# Side-chain swaps in a minibinder for a bacterial oxidoreductase domain

The target is a bacterial pyruvate/ketoisovalerate oxidoreductase catalytic domain-containing protein.

Target sequence: MAEIVWLGRGGQGAFTAAKLLGAAFTIRDNEKYALAFPSFGPERRGAPVRAFTKLDTKPVVDRSQTEKADYIVILDDTLFGPQLLGLLKDDGKIIVNSKNNIEDVLTFEAEKIAAEFGLPTVNTVMFGLLVGLSGIVAADEAVEAIKGYMPAKIQERNISALLKAVQEVAE

Starting minibinder: DPDAGLPPEQRDFRRDARRHIRKNRRRVLRARERLLGLRGPATEEELVDFMYTHFVFVFRRGKPTLIPLQ

In silico complex, binder last:
């Protein structure tokens, strides 16, 4: 079972990214299973938001919040703290949207790609970075998930940003 | 608007929950009885609040559905 934690602030789309990964993982294989769920605080817009994606080749029965993750994807670098390294499984990785290099984690300026394609948030870019770094799903499976989840009018921009993000980490 | 002031992610969840309730009310009520011991009718908003803490999205063939926690 693979477990992914998504950290963002309200309005950044962390839960949408969690669902896109679950959709992409299961889209071509009946023997693949995924679940996704949020954990919202009592606070309003701007408050931290956690979301979880759990992936397996057998039905996922553990619906509790992830205690150890394969990947932690952070949409806003103000949410990073070194204590998050303790939430990683062996060989787990943290991926952070940041302009700065941060010790022990992978950093990317996701806003640059989002801006290139006119996206208001970085969630699709961060999803694409995860896809490219992890290989958990193929890029064309992620494209199919966007087509199934997003309104037609925003699909082209989101697909272009996703594929740019995948390419960014393959280089 | 019962969702006024909530973060967009919570509003999105609650919208999906209402859609699910309208198609699957009997299953949601059975889950509520099983998990909370509460029987009888409930308002849509009571069920939305219940689902918010007790349901997750499960994906099969790229398609989501909401299911209760076990």

All structures and binding effects here are predictions from computer-modelled interfaces, not measurements.

## Design 1

Is it true that arginine in place of the binder's Glu9 leaves predicted binding unaffected?

Result: No, predicted binding drops. Glu9, in the first helix, touches the target's Gly10, Gly11 and Phe40 and hydrogen-bonds to the backbone of its Gly11, Gln12 and Gly13. Glycine-rich loops often cradle a negative group with their backbone amides, so a long, positive side chain is probably a poor match. The variant cannot be placed reliably on the target, and the starting binder remains the parent sequence.

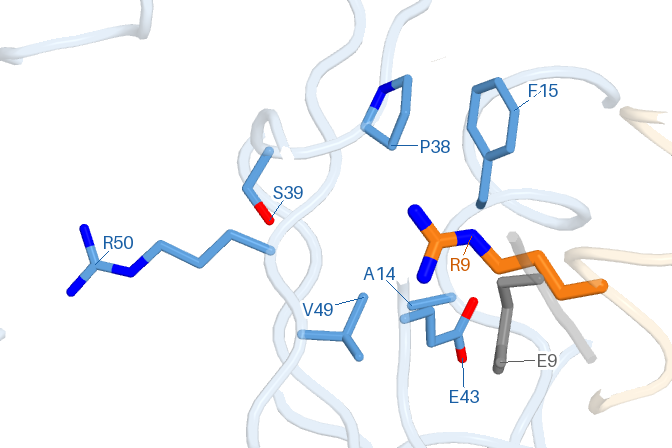
Arginine (orange) in place of Glu9 (gray), with target residues including Phe15, Glu43 and Val49 in blue. In every panel, a dashed line is a polar contact in that particular model; the text counts only contacts that most of the models share.

## Design 2

If the parent sequence acquires methionine in place of Arg61, which way does predicted binding move?

Result: Probably nowhere, and the swap is not kept. This loop position loses a hydrogen bond to the target's Asn30, but methionine lies against Asp29 and Asn30 and preserves the backbone bond to the target's Thr26. Elsewhere, the binder's Leu69 gains a backbone hydrogen bond to the target's Arg63. The charge at position 61 appears dispensable.

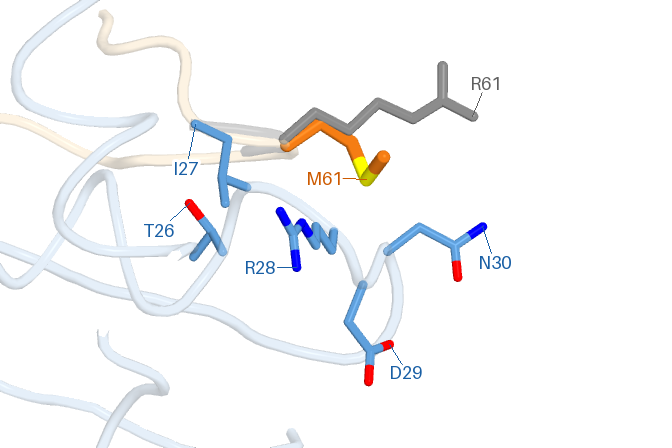
Methionine in place of Arg61, beside the target's Thr26, Asp29 and Asn30.

## Design 3

Is methionine in place of the binder's Phe59 an upgrade or a downgrade?

Result: A predicted downgrade, so phenylalanine stays. From the first strand, Phe59 nestles among the target's Lys19, Gly22, Ala23, Thr26, Ala34, Ala36 and Tyr149, while its backbone pairs with Ala34. With methionine, the modelled complex becomes uncertain. Both side chains are hydrophobic, which suggests that this pocket prefers a broad, rigid ring to a flexible chain.

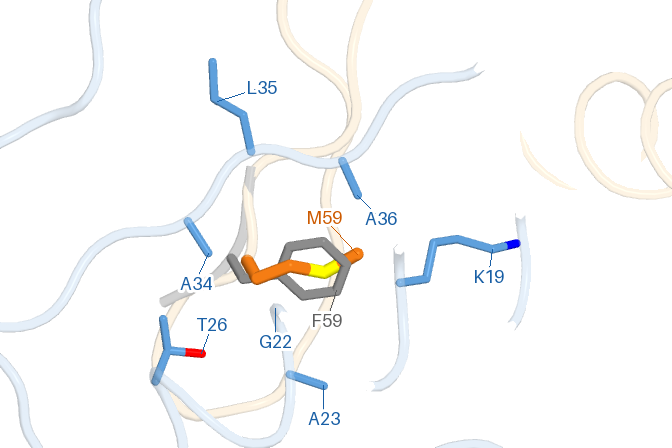
Methionine in place of Phe59, with the target's Lys19, Ala23, Thr26 and Ala34.

## Design 4

With methionine in place of Phe13, would the modelled binder hold the target more firmly?

Result: No, it is predicted to hold less firmly, and the swap is dropped. Phe13 extends from the binder's first helix to meet the target's Phe15. The variant has no dependable binding geometry, but losing contact between aromatic rings is a plausible cause.

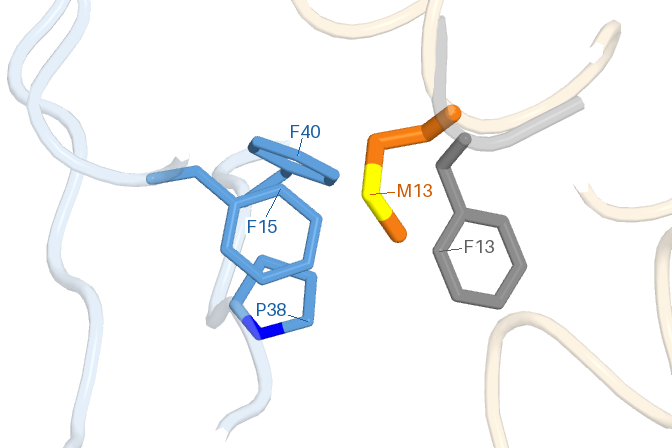
Methionine in place of Phe13, laid onto the parent's pose near the target's Phe15, Pro38 and Phe40.

## Design 5

Gain, loss or no change from serine in place of the binder's Glu9?

Result: A predicted loss, so glutamate stays. Serine can form hydrogen bonds, but it is neutral and probably too short to reproduce those with the target's Gly11, Gln12 and Gly13. As with arginine, no trustworthy arrangement emerges. Together, the two swaps suggest that this loop favors glutamate's combination of reach and negative charge.

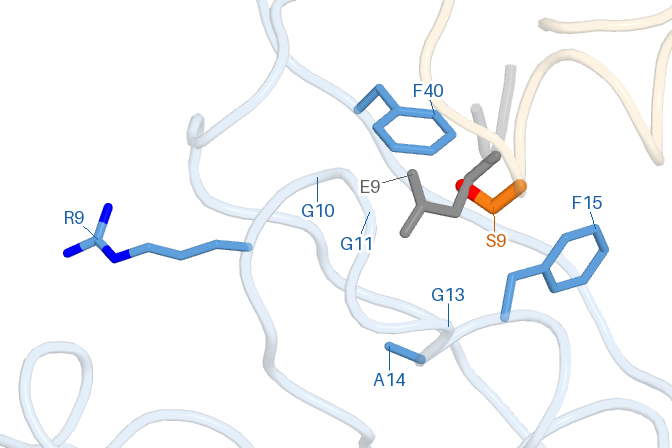
Serine in place of Glu9, near the target's Gly10, Gly11 and Gly13.

## Design 6

Is it true that glutamate in place of the binder's Leu6 leaves predicted binding unaffected?

Result: Yes, the prediction is essentially unchanged, and the parent stands. Neither residue at this loop position makes lasting contact with the target, which may explain why trading a hydrocarbon for a charge matters so little. The binder's neighboring Pro7 picks up a contact with the target's Glu43, to no evident benefit.

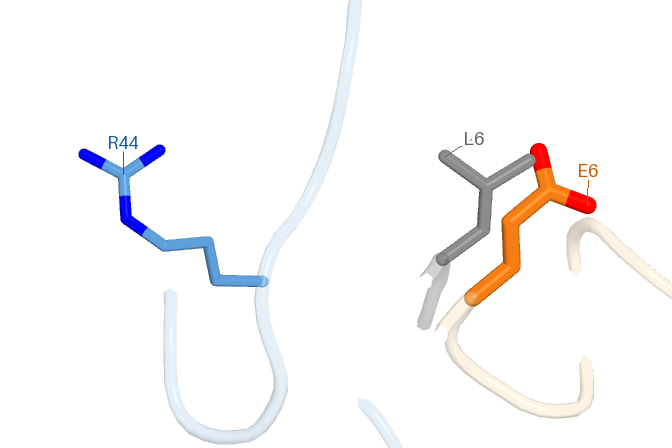
Glutamate in place of Leu6, with the target's Arg44.

## Design 7

Suppose the parent sequence takes arginine in place of Gln70: where does predicted binding go?

Result: It most likely stays flat, so glutamine remains. The binder's last residue only grazes the target's Val61 and Arg63, and arginine just brushes Arg63. The binder's Val56 also loses contact with that target arginine. The chain end is probably too loosely engaged for like charges to cost much.

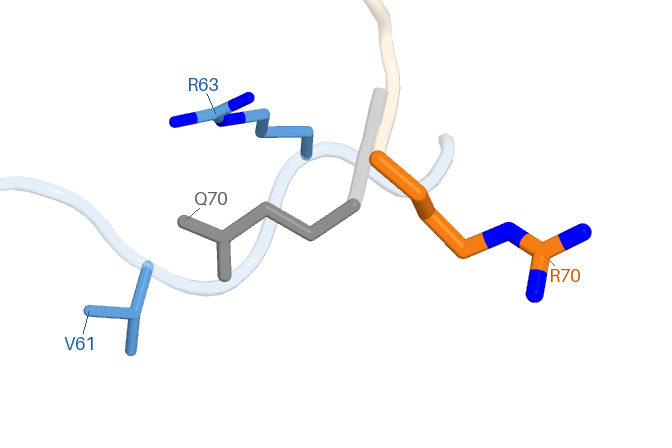
Arginine in place of Gln70, near the target's Val61 and Arg63.

## Design 8

Upgrade or downgrade: how does asparagine in place of the binder's Val56 fare?

Result: A downgrade in predicted binding, and it is set aside. Val56, in the first strand, rests against the target's Phe37 and Arg63. Valine suits both a strand and an aromatic neighbor, whereas polar asparagine is less suited to either. Both effects could contribute, though the variant's placement is too uncertain to tell.

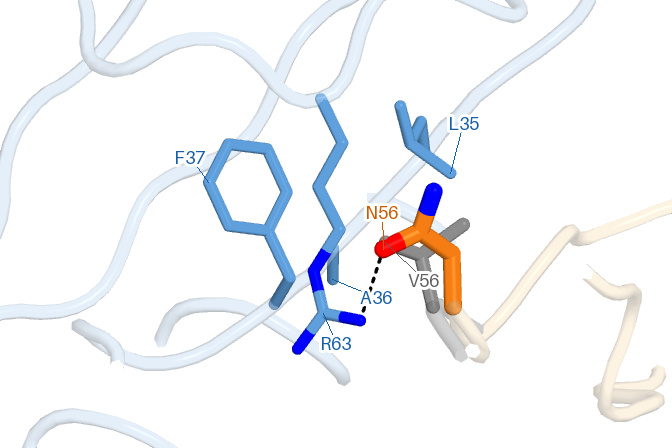
Asparagine in place of Val56, with the target's Leu35, Phe37 and Arg63.

## Design 9

Would glutamate in place of Ile67 give the modelled binder a firmer hold?

Result: Yes, a firmer hold is predicted, and this design becomes the parent sequence. Ile67, in the second strand, simply leans on the target's Arg63. Glutamate forms a salt bridge with it, and this pairing of opposite charges is the likely source of the gain. The binder's Phe13 also comes into contact with the target's Phe40.

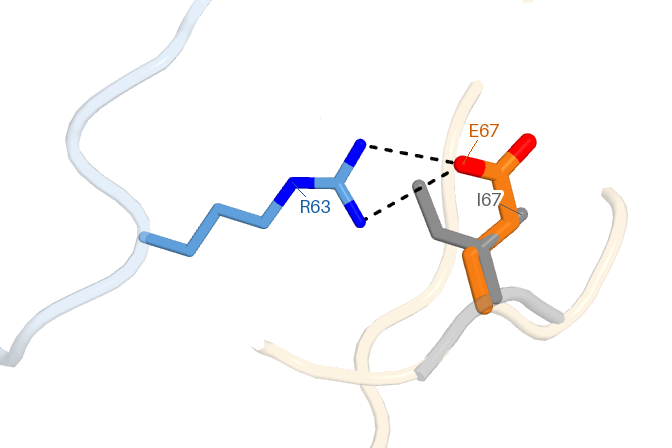
Glutamate in place of Ile67, beside the target's Arg63.

## Design 10

Does glycine in place of the binder's Arg60 bring a gain, a loss or no change?

Result: A loss of predicted binding, so arginine stays. In the first strand, Arg60 hydrogen-bonds to the backbone of the target's Asn30 and lies against its Tyr33. Glycine does neither and merely skims the target's Thr26. Farther off, the binder's Gln10 and Phe13 lose the target's Phe40, and Glu9 shifts its packing from the target's Gly10 to Gly13. Besides removing a side chain, glycine may loosen the strand.

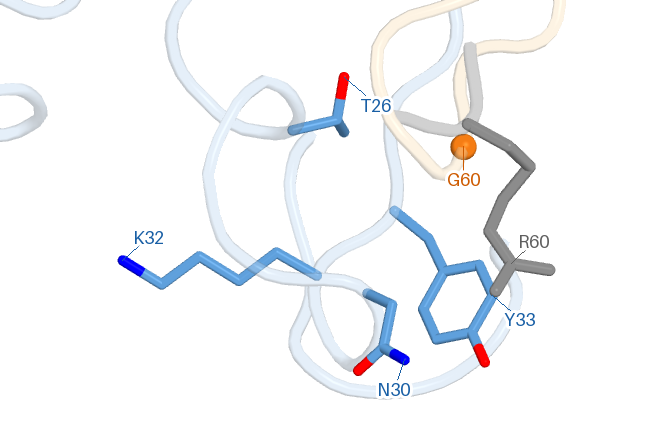
Glycine in place of Arg60, with the target's Thr26, Asn30 and Tyr33.

## Design 11

Is it true that isoleucine in place of the binder's Gly62 makes no difference to predicted binding?

Result: No, predicted binding falls sharply, and glycine is retained. Gly62 sits in the loop between the binder's strands, where its backbone hydrogen-bonds to the target's Thr26. The variant has no convincing fit to the target. Glycine allows tight turns and close approaches, so a bulky, branched residue may distort the turn or crowd the target's helix.

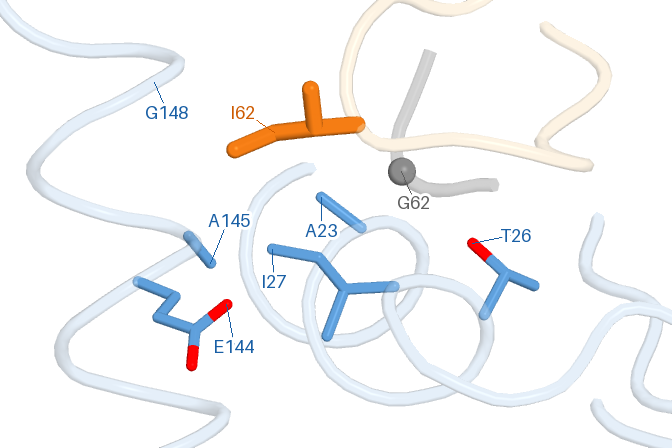
Isoleucine in place of Gly62, near the target's Ala23, Thr26 and Ile27.

## Design 12

If the parent sequence acquires threonine in place of Arg61, in which direction does predicted binding move?

Result: Probably neither, and the parent is unchanged. Threonine keeps the backbone bond to the target's Thr26 and still touches Asn30, without hydrogen-bonding to it. Among other shifts, the binder's Arg14 gains a salt bridge to the target's Glu43, while its Phe59 and Pro64 lose the target's Tyr149. As with methionine, position 61 seems to work mainly through its backbone.

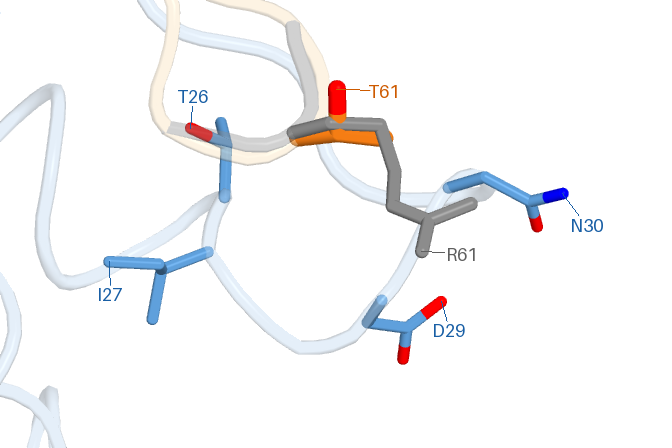
Threonine in place of Arg61, beside the target's Thr26 and Asn30.

## Design 13

Is glutamate in place of the binder's Tyr52 an upgrade or a downgrade?

Result: A large predicted upgrade, which joins Glu67 in the parent sequence. From the second helix, both tyrosine and glutamate touch the target's Phe40, so the local contact does not explain the gain. Elsewhere, the binder's Pro7 and Glu9 now reach the target's Val49, and its Val56 meets the target's Leu35, while Gly62 gives up its bond to the backbone of the target's Thr26. Removing the bulky ring may let the binder settle differently.

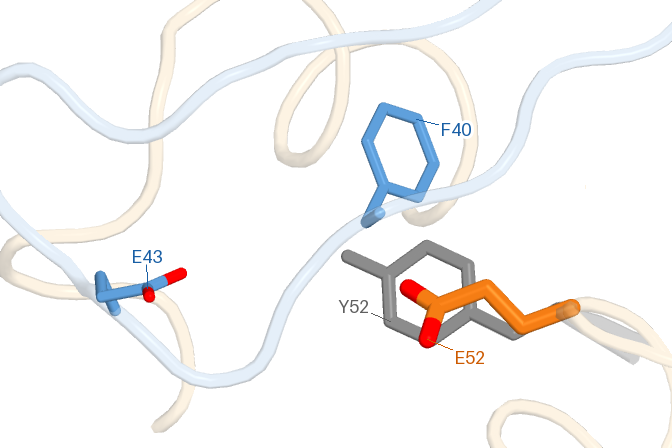
Glutamate in place of Tyr52, with the target's Phe40 and Glu43.

## Design 14

With tyrosine in place of Phe57, would the modelled binder grip more firmly?

Result: No, the predicted grip is about the same, so phenylalanine remains. In the first strand, either ring touches the target's Phe15, and the backbone pairs with its Ala36. Tyrosine loses contact with the target's Lys19, and the binder's Pro7 leaves the target's Val49. The added hydroxyl seems tolerated without helping.

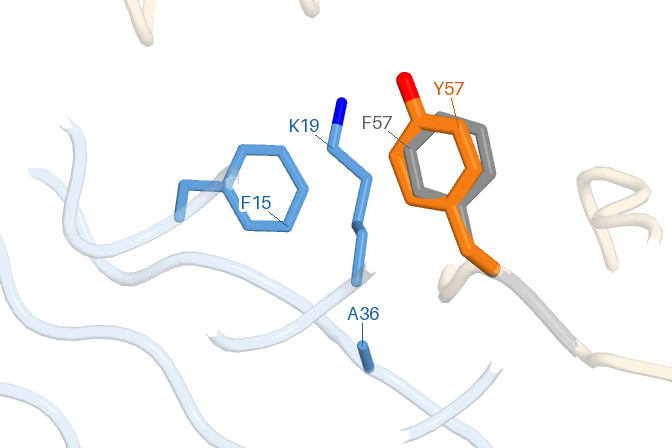
Tyrosine in place of Phe57, near the target's Phe15, Lys19 and Ala36.

## Design 15

Gain, loss or no change from phenylalanine in place of the binder's Leu6?

Result: No real change is predicted, and leucine stays. In the current parent, this loop residue rests on the target's Arg44, and phenylalanine does the same. The larger ring finds no new partner, consistent with a tolerant position at the edge of the interface.

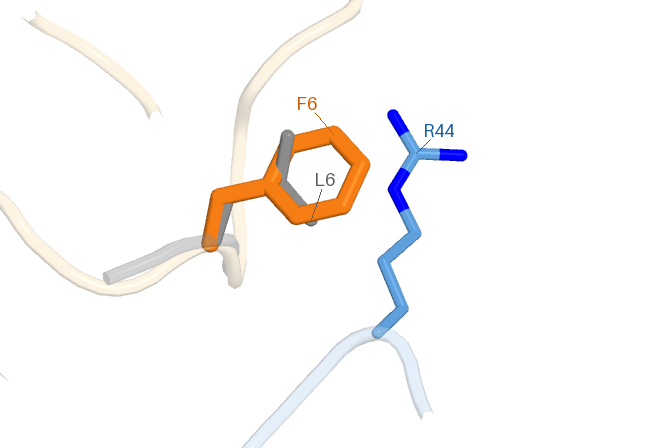
Phenylalanine in place of Leu6, beside the target's Arg44.

## What this target wants from a binder

The best sequence is Design 13, with glutamate in place of both Tyr52 and Ile67. It is predicted to bind far better than the starting minibinder.

Final sequence: DPDAGLPPEQRDFRRDARRHIRKNRRRVLRARERLLGLRGPATEEELVDFMETHFVFVFRRGKPTLEPLQ

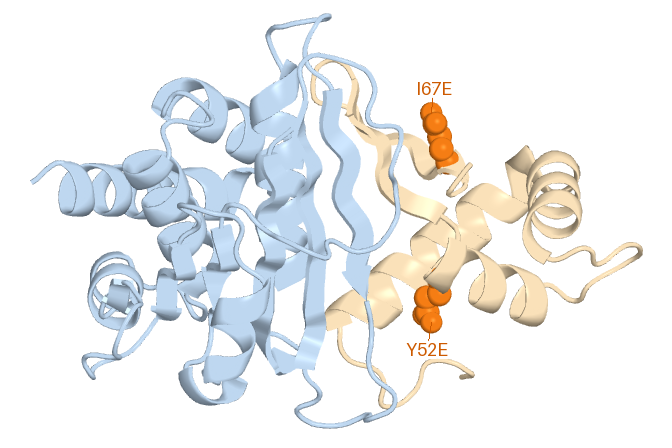
The final complex, with the target pale blue, the binder pale orange and the binder's Glu52 and Glu67 side chains as orange spheres.

The predictions favor glutamate at binder position 9, hydrogen-bonded to the target's glycine-rich loop, and at 67, paired with the target's Arg63. They strongly favor glutamate over tyrosine at 52, though the reason is unclear.

For nonpolar contact, they favor phenylalanine at binder position 59, in the pocket between the target's helix and strand, and at 13, against the target's Phe15 and Phe40. Valine suits 56, beside the target's Leu35 and Phe37, and either phenylalanine or tyrosine serves at 57. The backbones of binder residues 57 and 59 pair with the target's Ala36 and Ala34, and Gly62 holds the binder's turn against the target's Thr26.

The predictions argue against bulk at binder position 62, glycine at 60, asparagine at 56, methionine at 13 or 59, and arginine or serine at 9. Positions 6, 61 and 70 tolerate the swaps tried, with no clear effect on predicted binding.